# Refining a minibinder against a MaoC family dehydratase

The target is a bacterial MaoC family dehydratase, or possibly one domain of it. The binding site is a threonine-rich face of β-strands and its adjoining loops.

Target sequence: MPLNIGDTASRSKTITHEDVLAFAQASGDTNPVHLDDAYAASTRFGRRIAHGMLTGSLISAILGNDLPGPGTVYLGQEFKFKAPVFIGDTVTATVAVVNYRPDKRIATLRTTCTNQDGVLVLEGEAVVMTP

The starting 93-residue minibinder: SAEERRRALEGARDLLRALKEKAPDAEIERAYNRFNARFRKIARSMPRETVVKQADLVNFYIGAKEKGKPLNGGRFAENMIELAEQLVRDLAQ

The two are predicted to dock like this:
């Protein structure tokens, strides 16, 4: 599959309680800020928030399924978590190719997530080996 | 090429103008699509930081469209204006 600098792919997902519970079960991250309403109400967030890594997992879905797609090997990722994601928020994740070494099959992608209100919630960069 | 870069700059200026003038969403969408297509032709010759700005523009545009938010007002429009201004400056150099 040809890969060009400037190629993009996006996914949107509404984050549900069930998503957060499944992520907690799979990852072992049972921090009560994600799971316990009373606990979360006492935090600066005021209500339960999604795991930052659950939000980041949308990036993995795009890389593995869409761009570069099947056969991609995830080599590295930097994330900066810019704002909380609450249960019920819809997150739009986008990846864009910003560098590509076809002789090495190494691509670098800008990775960003925004919520339904246009707030940047996650930014960073992925390095992958392409198929 | 220099011709392709000039066309991309024209596209960025058209998009910025439509956003700032609060044109109907359909006009902004057409300007976005034209600019995006032109930028894609020159992306490999642009500095990484300029490609990042275009990527961020794509994310805000897609986010607005996915949620039915106006392109000609609100936070999505403000973010797109800021990025389009930066892209015009980069392409004009």
């Amino acid at each position: 599959m040809p890969l060009n600098i400037g190629d993009t792919a996006s996914r949107s997902k509404t984050i549900t309680h069930e998503d957060v519970l499944a992520f907690a079960q799979a990852s072992g991250d049972t921090n009560p800020v994600h799971l316990d309403d009373a606990y979360a109400a006492s935090t600066r967030f005021g209500r339960r928030i999604a795991h930052g890594m659950l939000t980041g997992s949308l990036i993995s879905a795009i890389l593995g399924n869409d761009l570069p797609g099947p056969g991609t090997v995830y080599l590295g990722q930097e994330f900066k978590f810019k704002a909380p994601v609450f249960i019920g928020d819809t997150v739009t994740a986008t990846v864009a190719v910003v560098n590509y070494r076809p002789d090495k099959r190494i691509a670098t992608l800008r990775t960003t997530c925004t919520n339904q209100d246009g707030v940047l919630v996650l930014e960073g960069e992925a390095v992958v080996m392409t198929p | 090429s220099a011709e392709e870069r000039r066309r991309a700059l024209e596209g960025a200026r058209d998009l910025l103008r439509a956003l700032k003038e609060k044109a109907p969403d359909a006009e902004i969408e057409r300007a976005y699509n034209r600019f995006n297509a032109r930028f894609r032709k020159i992306a490999r010759s642009m500095p990484r930081e300029t490609v990042v700005k275009q990527a961020d523009l794509v994310n805000f545009y897609i986010g607005a469209k996915e949620k039915g938010k106006p392109l000609n007002g609100g936070r999505f429009a403000e973010n797109m204006i800021e990025l389009a201004e930066q892209l015009v400056r980069d392409l004009a150099q």

The binder's helix 3 lies across the strands, from the target's Val98 and Arg110 to its Thr90. Helix 2 approaches the target's Ile5 and Asp7, and helix 4 meets its Gln116–Val119 loop.

All structures and outcomes here are computed predictions, not measurements. Each candidate is made from, and compared with, the best design so far, called the baseline.

## 1. D56K

The D56K variant is predicted to bind the target much worse. The binder's Asp56, on helix 3, forms a salt bridge with the target's Arg110. Lysine puts a positive charge opposite that arginine, and repulsion probably explains why no reliable complex emerges. The starting design remains the baseline.

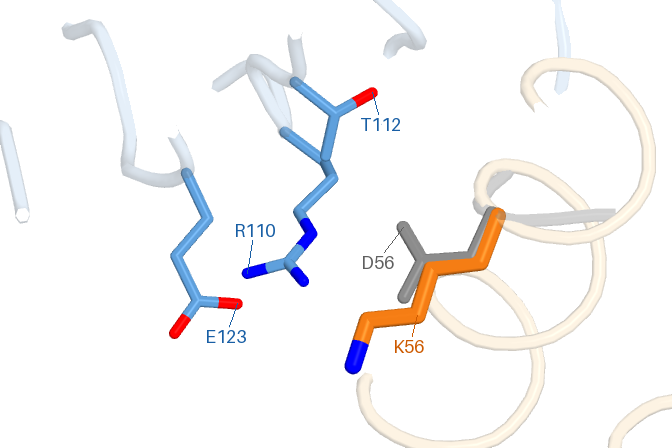
D56K laid onto the earlier pose near the target's Arg110, with the old side chain gray, the new one orange and target residues blue. In every panel, a dashed line is a polar contact in that particular model; the text goes by what most predictions agree on, which may be fewer bonds.

## 2. D56N and K67L

For this binder, D56N with K67L is expected to hinder binding. Asn56 trades the salt bridge to the target's Arg110 for a hydrogen bond. Farther along helix 3, Leu67 still rests against the target's Thr90 and Gln116, but cannot make lysine's hydrogen bond to Thr90. Either change could be responsible, and neither is kept.

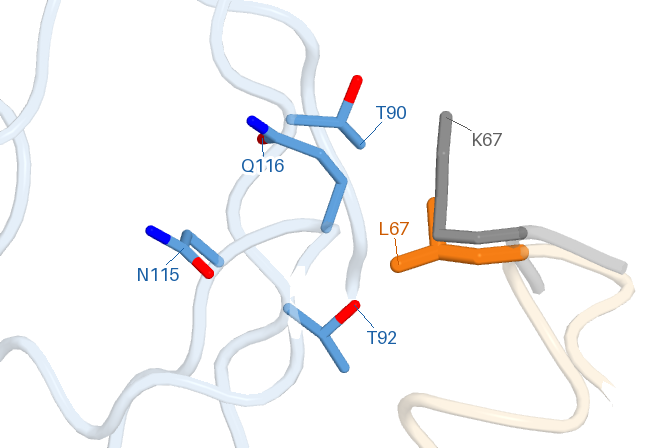
K67L beside the target's Thr90 and Gln116.

## 3. R40M, V51D and K67E

Relative to the baseline, R40M, V51D and K67E greatly weaken the predicted association. The placement becomes uncertain, so only the old contacts can guide us. Methionine cannot reproduce Arg40's salt bridge from helix 2 to the target's Asp7. Aspartate brings charge to where Val51 of helix 3 touches the target's hydrophobic Ile5 and Val98, and Glu67 reverses a charge near the target's Thr90. All three are discarded.

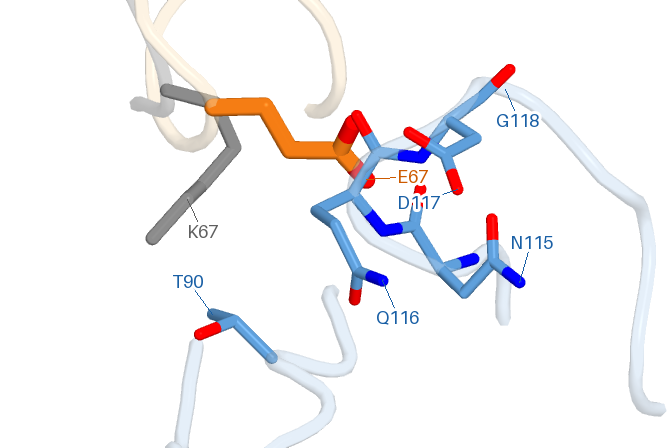
K67E laid onto the earlier pose, near the target's Thr90, Gln116 and Asp117.

## 4. F76Y

The F76Y variant is modelled as binding far worse. The binder's Phe76, on helix 4, lies against the target's Gln116, Asp117 and Gly118. Tyrosine adds only a hydroxyl, yet no dependable binding geometry remains. Perhaps the fit is too close for an extra polar group. Phenylalanine stays.

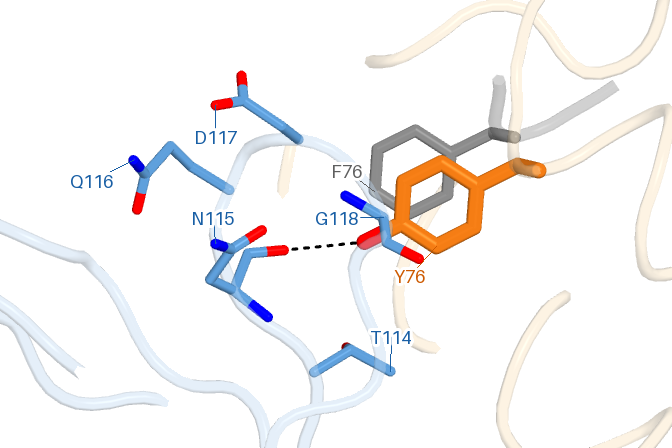
F76Y at the target's Gln116, Asp117 and Gly118.

## 5. D56N, E66R and K67M

Together, D56N, E66R and K67M are neutral for predicted binding. Asn56 again hydrogen-bonds to the target's Arg110, and Met67 retains contact with the target's Thr90 and Gln116 without the hydrogen bond. On the same helix, Glu66 only grazes the target's Ser12 and Thr92, whereas Arg66 settles against its Ser10.

The salt bridge is thus dispensable in this combination, possibly because Arg66 or Met67 compensates. The baseline is unchanged.

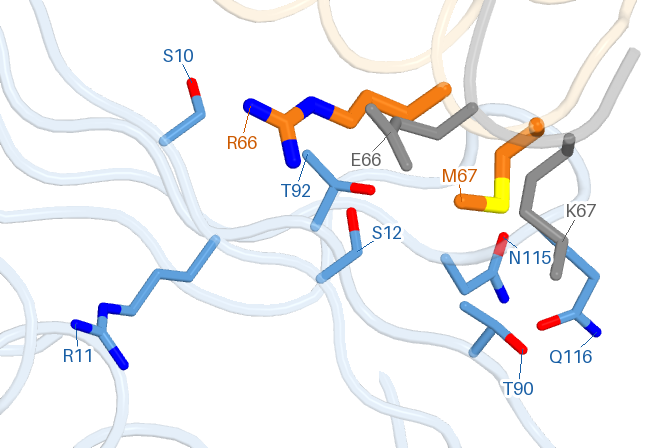
K67M and E66R near the target's Ser10, Thr90 and Gln116.

## 6. F76T

F76T weakens the computed association. The short threonine makes no lasting contact with the target loop that phenylalanine covers. Elsewhere, the binder gains hydrogen bonds from Glu66 to the target's Ser10, and from Lys67 to the target's Thr114 and Asn115 backbone. However, Arg48 loses its packing on the target's Val98, and Val51 leaves the target's Ile5.

These distant changes suggest that the ring helps seat the whole binder. Phe76 is retained.

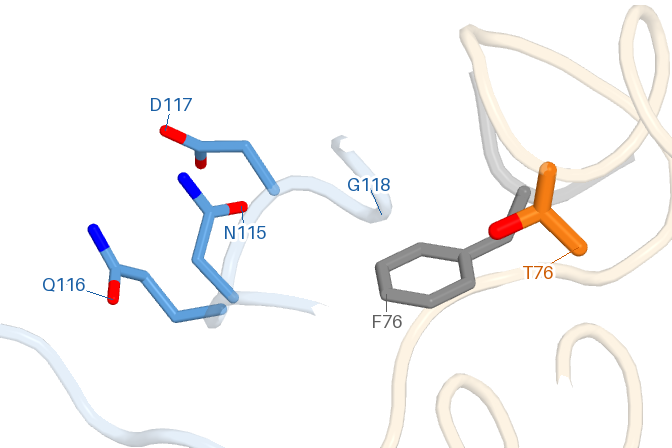
F76T facing the target's Gln116, Asp117 and Gly118.

## 7. K67E and R75Y

The variant with K67E and R75Y is predicted to bind much worse, and has no well-defined position on the target. The binder's Lys67 and Arg75 flank a loop bearing the target's Asp117, with Arg75 of helix 4 lying on its Gly118 and Val119. Removing positive charge and adding a carboxylate near that aspartate may be unfavorable, though the two effects cannot be separated. Both replacements are dropped.

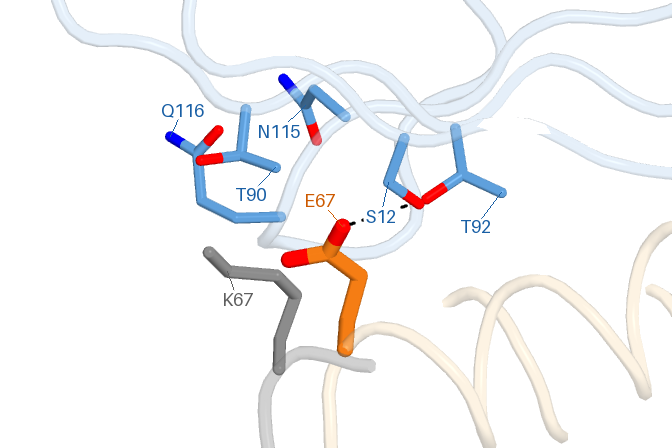
K67E near the target's Thr90, Asn115 and Gln116.

## 8. V58I, E66L and K69R

V58I, E66L and K69R are expected to hinder binding severely. Isoleucine adds bulk where Val58 of helix 3 meets the target's Thr8, and Leu66 is nonpolar beside the target's Ser12. In the loop after helix 3, arginine preserves the charge but alters the shape of Lys69, which pairs with the target's Asp117. No trustworthy complex is available to identify the cause, and the baseline stands.

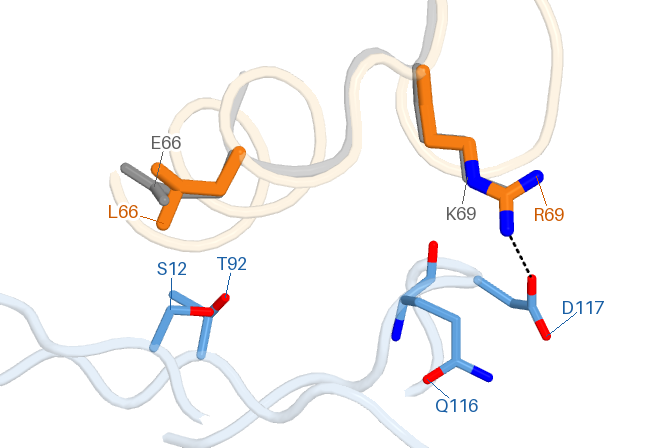
K69R and E66L near the target's Asp117, Ser12 and Thr92.

## 9. R48S and V51R

R48S with V51R sharply weakens the modelled association, leaving the placement unresolved. The binder's Arg48, early in helix 3, leans on the target's Val98 and forms a salt bridge with its Glu125. Serine is probably too short for either role. Arg51, like Asp51 before it, brings charge to the target's Ile5–Val98 patch, a plausible liability. Neither replacement is kept.

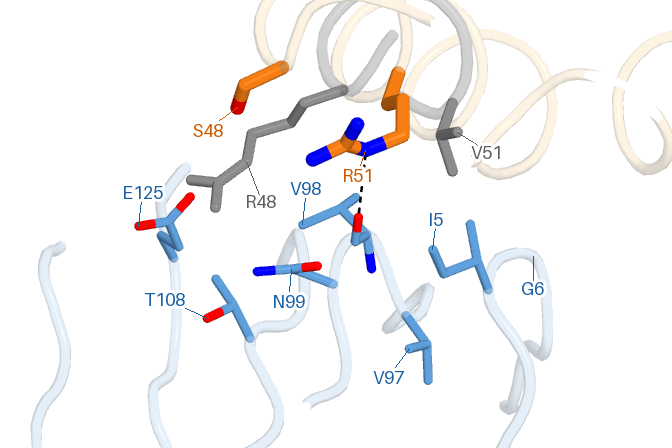
V51R and R48S near the target's Ile5, Val98 and Glu125.

## 10. R44V and N59L

The R44V and N59L variant binds far worse in the prediction, with no convincing docked arrangement. The binder's Arg44, on helix 2, only brushes the target's Asn4 and Ile5. Asn59, in the middle of helix 3, hydrogen-bonds to the target's Thr92 backbone and to its Thr94 and Thr114. Leucine has a similar size but no polar side-chain atoms, making it the likelier cause, although it is not tested alone. The baseline holds.

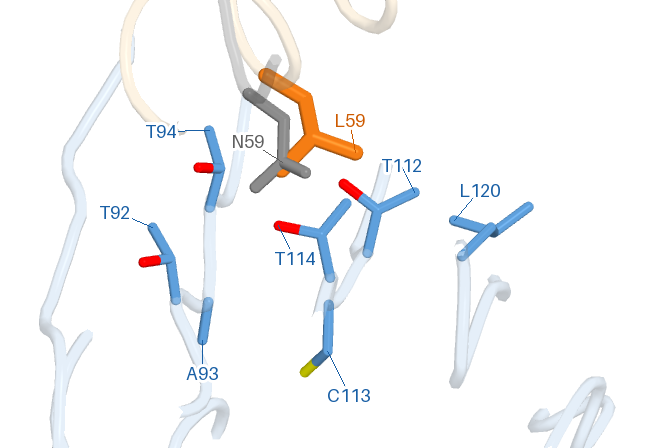
N59L among the target's Thr92, Thr94 and Thr114.

## 11. R40K, R44S and E66Q

For this binder, R40K, R44S and E66Q are predicted to help binding. Lys40 gives up the salt bridge to the target's Asp7 and merely skims its Gly6, while Ser44 stays in faint contact with the target's Ile5. Gln66 now rests on the target's Ser12, which glutamate only grazes.

A neutral amide may suit that serine better, but the gain belongs to the three replacements together. This candidate becomes the baseline.

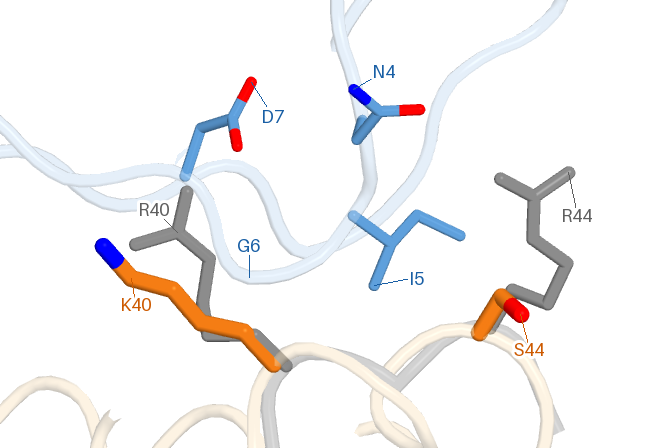
R40K and R44S near the target's Ile5, Gly6 and Asp7.

## 12. Q66M, K67R and R75Y

Against the new baseline, Q66M, K67R and R75Y greatly weaken the computed association, and the binder's position becomes unreliable. Methionine removes the amide beside the target's Ser12, and arginine enlarges the side chain at its Thr90 and Gln116. Tyr75 again displaces the arginine on the target's Gly118 and Val119. Its recurrence from candidate 7 is suggestive, but does not isolate it. None is carried forward.

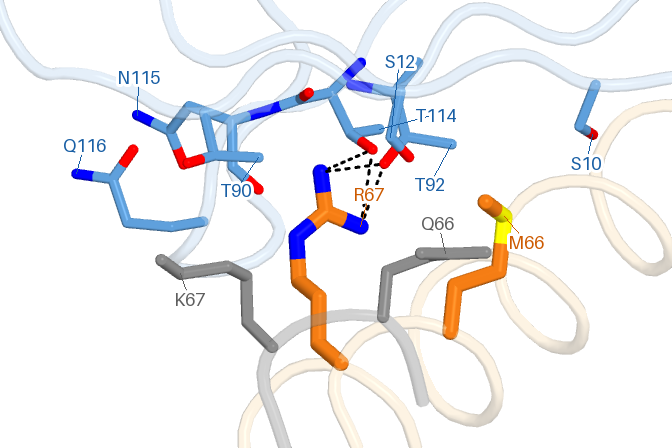
K67R and Q66M near the target's Ser12, Thr90 and Gln116.

## 13. D56F and N59G

The D56F and N59G variant is expected to bind much worse, and yields no credible complex. Phenylalanine cannot form a salt bridge with the target's Arg110. Glycine removes the side chain that hydrogen-bonds to the target's Thr92, Thr94 and Thr114, and may also destabilize helix 3. The binder keeps Asp56 and Asn59.

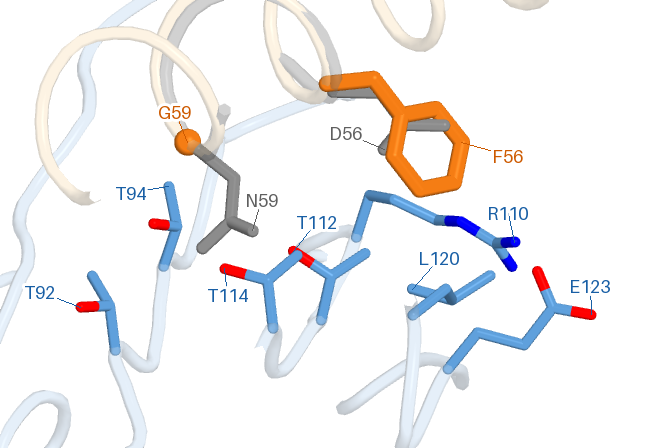
N59G and D56F opposite the target's Thr94, Arg110 and Thr114.

## 14. K40R, S44E and D56V

K40R, S44E and D56V strongly hinder predicted binding, leaving the geometry in doubt. Arg40 restores the starting residue, while Glu44 adds negative charge at the edge of the site near the target's Ile5. Val56 offers the target's Arg110 neither a countercharge nor a hydrogen-bond acceptor. That is a plausible cause, though not a separable one, and the baseline remains.

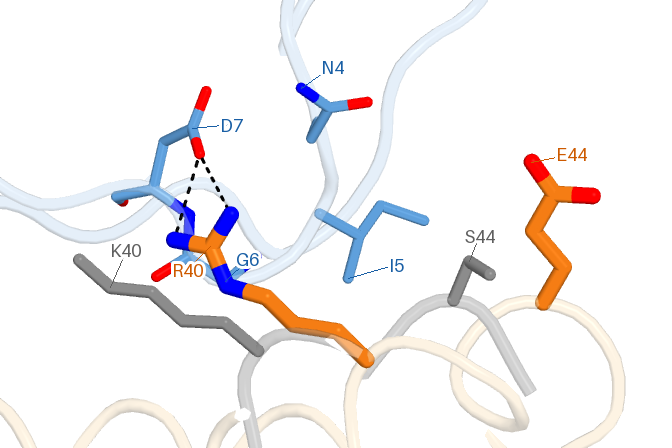
K40R and S44E near the target's Asn4, Ile5 and Asp7.

## 15. I62V

I62V leaves the modelled association essentially unchanged. On helix 3, valine touches the target's Ser10 and Thr92 just as isoleucine does, so the extra carbon apparently contributes little. The baseline keeps Ile62.

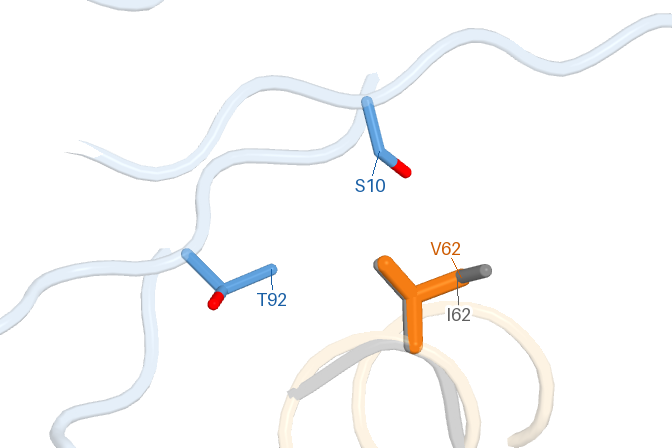
I62V against the target's Ser10 and Thr92.

## 16. K67N

The K67N variant is predicted to bind the target better. In this baseline, the binder's Lys67 lies against the target's Thr90 and Gln116 without its original hydrogen bond, and asparagine touches the same residues. The contacts therefore do not explain the gain, though a short, neutral amide may sit more comfortably on this polar surface. Asn67 joins the baseline.

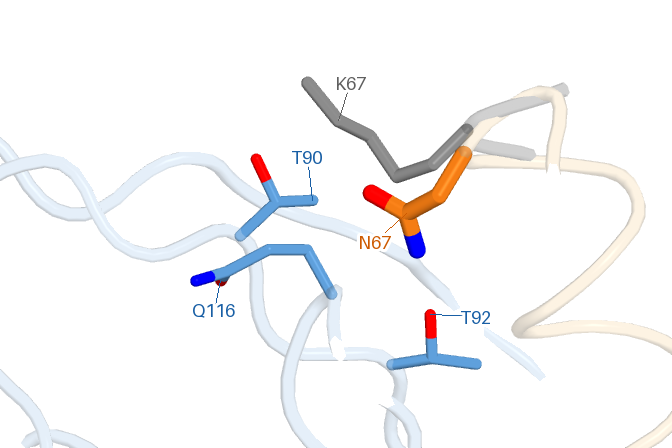
K67N beside the target's Thr90 and Gln116.

## 17. V51I, D56Q and R75I

V51I, D56Q and R75I are computed to hinder binding substantially. Ile51 keeps the target's Val98 but loses its Ile5, and Gln56 finds no stable partner in place of the target's Arg110. Arg75 in this baseline hydrogen-bonds to the target's Asp117 backbone and covers its Gly118 and Val119, whereas Ile75 scarcely reaches Asp117.

The binder also loses Lys69's salt bridge to the target's Asp117 and Asn79's hydrogen bond to the Gly118 backbone. Its Phe60 gains contact with Gly118, but its Arg48 approaches the like charge of the target's Arg110. The interface appears to shift broadly, and all three replacements are discarded.

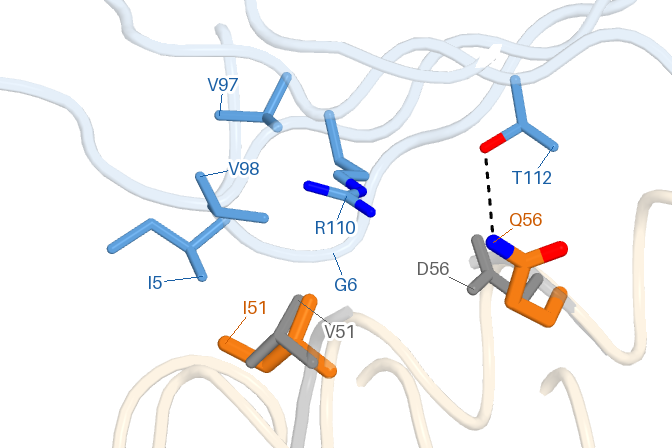
V51I and D56Q near the target's Ile5, Val98 and Arg110.

## 18. N36D and F60Y

Relative to the baseline, N36D with F60Y strengthens the predicted association. Position 36, on helix 2, has no persistent target contact before or after. Tyr60, on helix 3, rests on the target's Thr114 as phenylalanine does. The contacts reveal neither the reason for the gain nor which replacement supplies it. Both are kept.

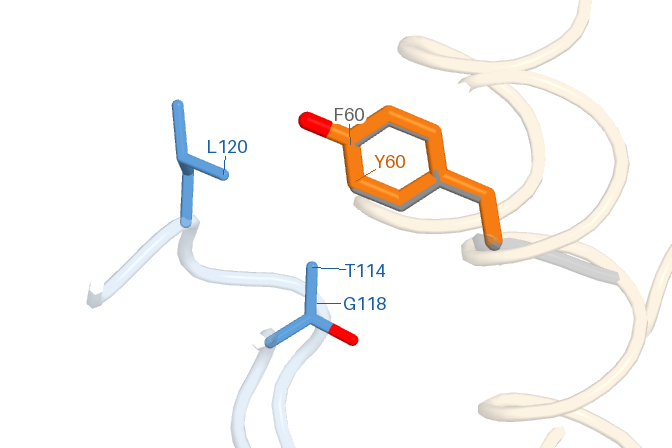
F60Y near the target's Thr114, Gly118 and Leu120.

## The resulting design

Candidate 18 is the best overall, carrying N36D, R40K, R44S, F60Y, E66Q and K67N. Its interface is modelled with confidence, and its predicted binding is far better than the starting design's.

Final sequence: SAEERRRALEGARDLLRALKEKAPDAEIERAYNRFDARFKKIASSMPRETVVKQADLVNYYIGAKQNGKPLNGGRFAENMIELAEQLVRDLAQ

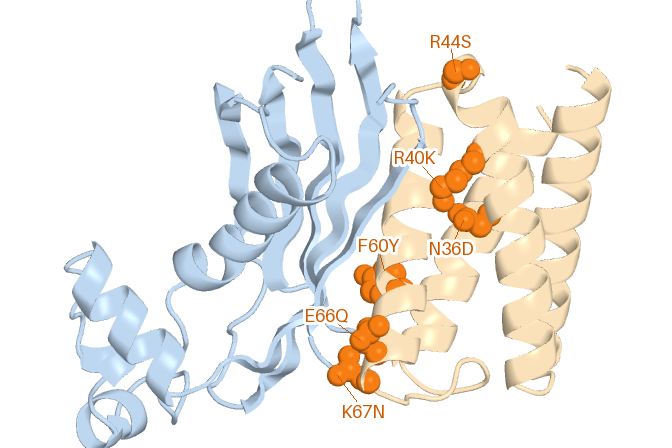
The final complex, with the target pale blue, the binder pale orange and side chains that differ from the start as orange spheres.

## What this target wants from a binder

The predictions favor preserving the core of helix 3. The binder's Asn59 supplies an amide to the target's Thr92, Thr94 and Thr114, while acidic Asp56 pairs with the target's Arg110 and basic Arg48 with its Glu125. Compact hydrophobic residues cover the rest, notably Val51 on the target's Ile5 and Val98, and isoleucine or valine at binder position 62.

At the target's Gln116–Val119 loop, the favored binder residues are Phe76 for packing, Lys69 for a salt bridge, and Arg75 and Asn79 for backbone hydrogen bonds. Nearby, the predictions favor asparagine at binder position 67 and, within combinations, Gln66 and Tyr60. The salt bridge to the target's Asp7 appears dispensable.

The clearest changes to avoid in the binder are lysine at 56 and tyrosine or threonine at 76. Charge at 51, glutamate at 67, and loss of Asn59 or Arg75 also accompany much weaker predicted binding, though only ever alongside other replacements.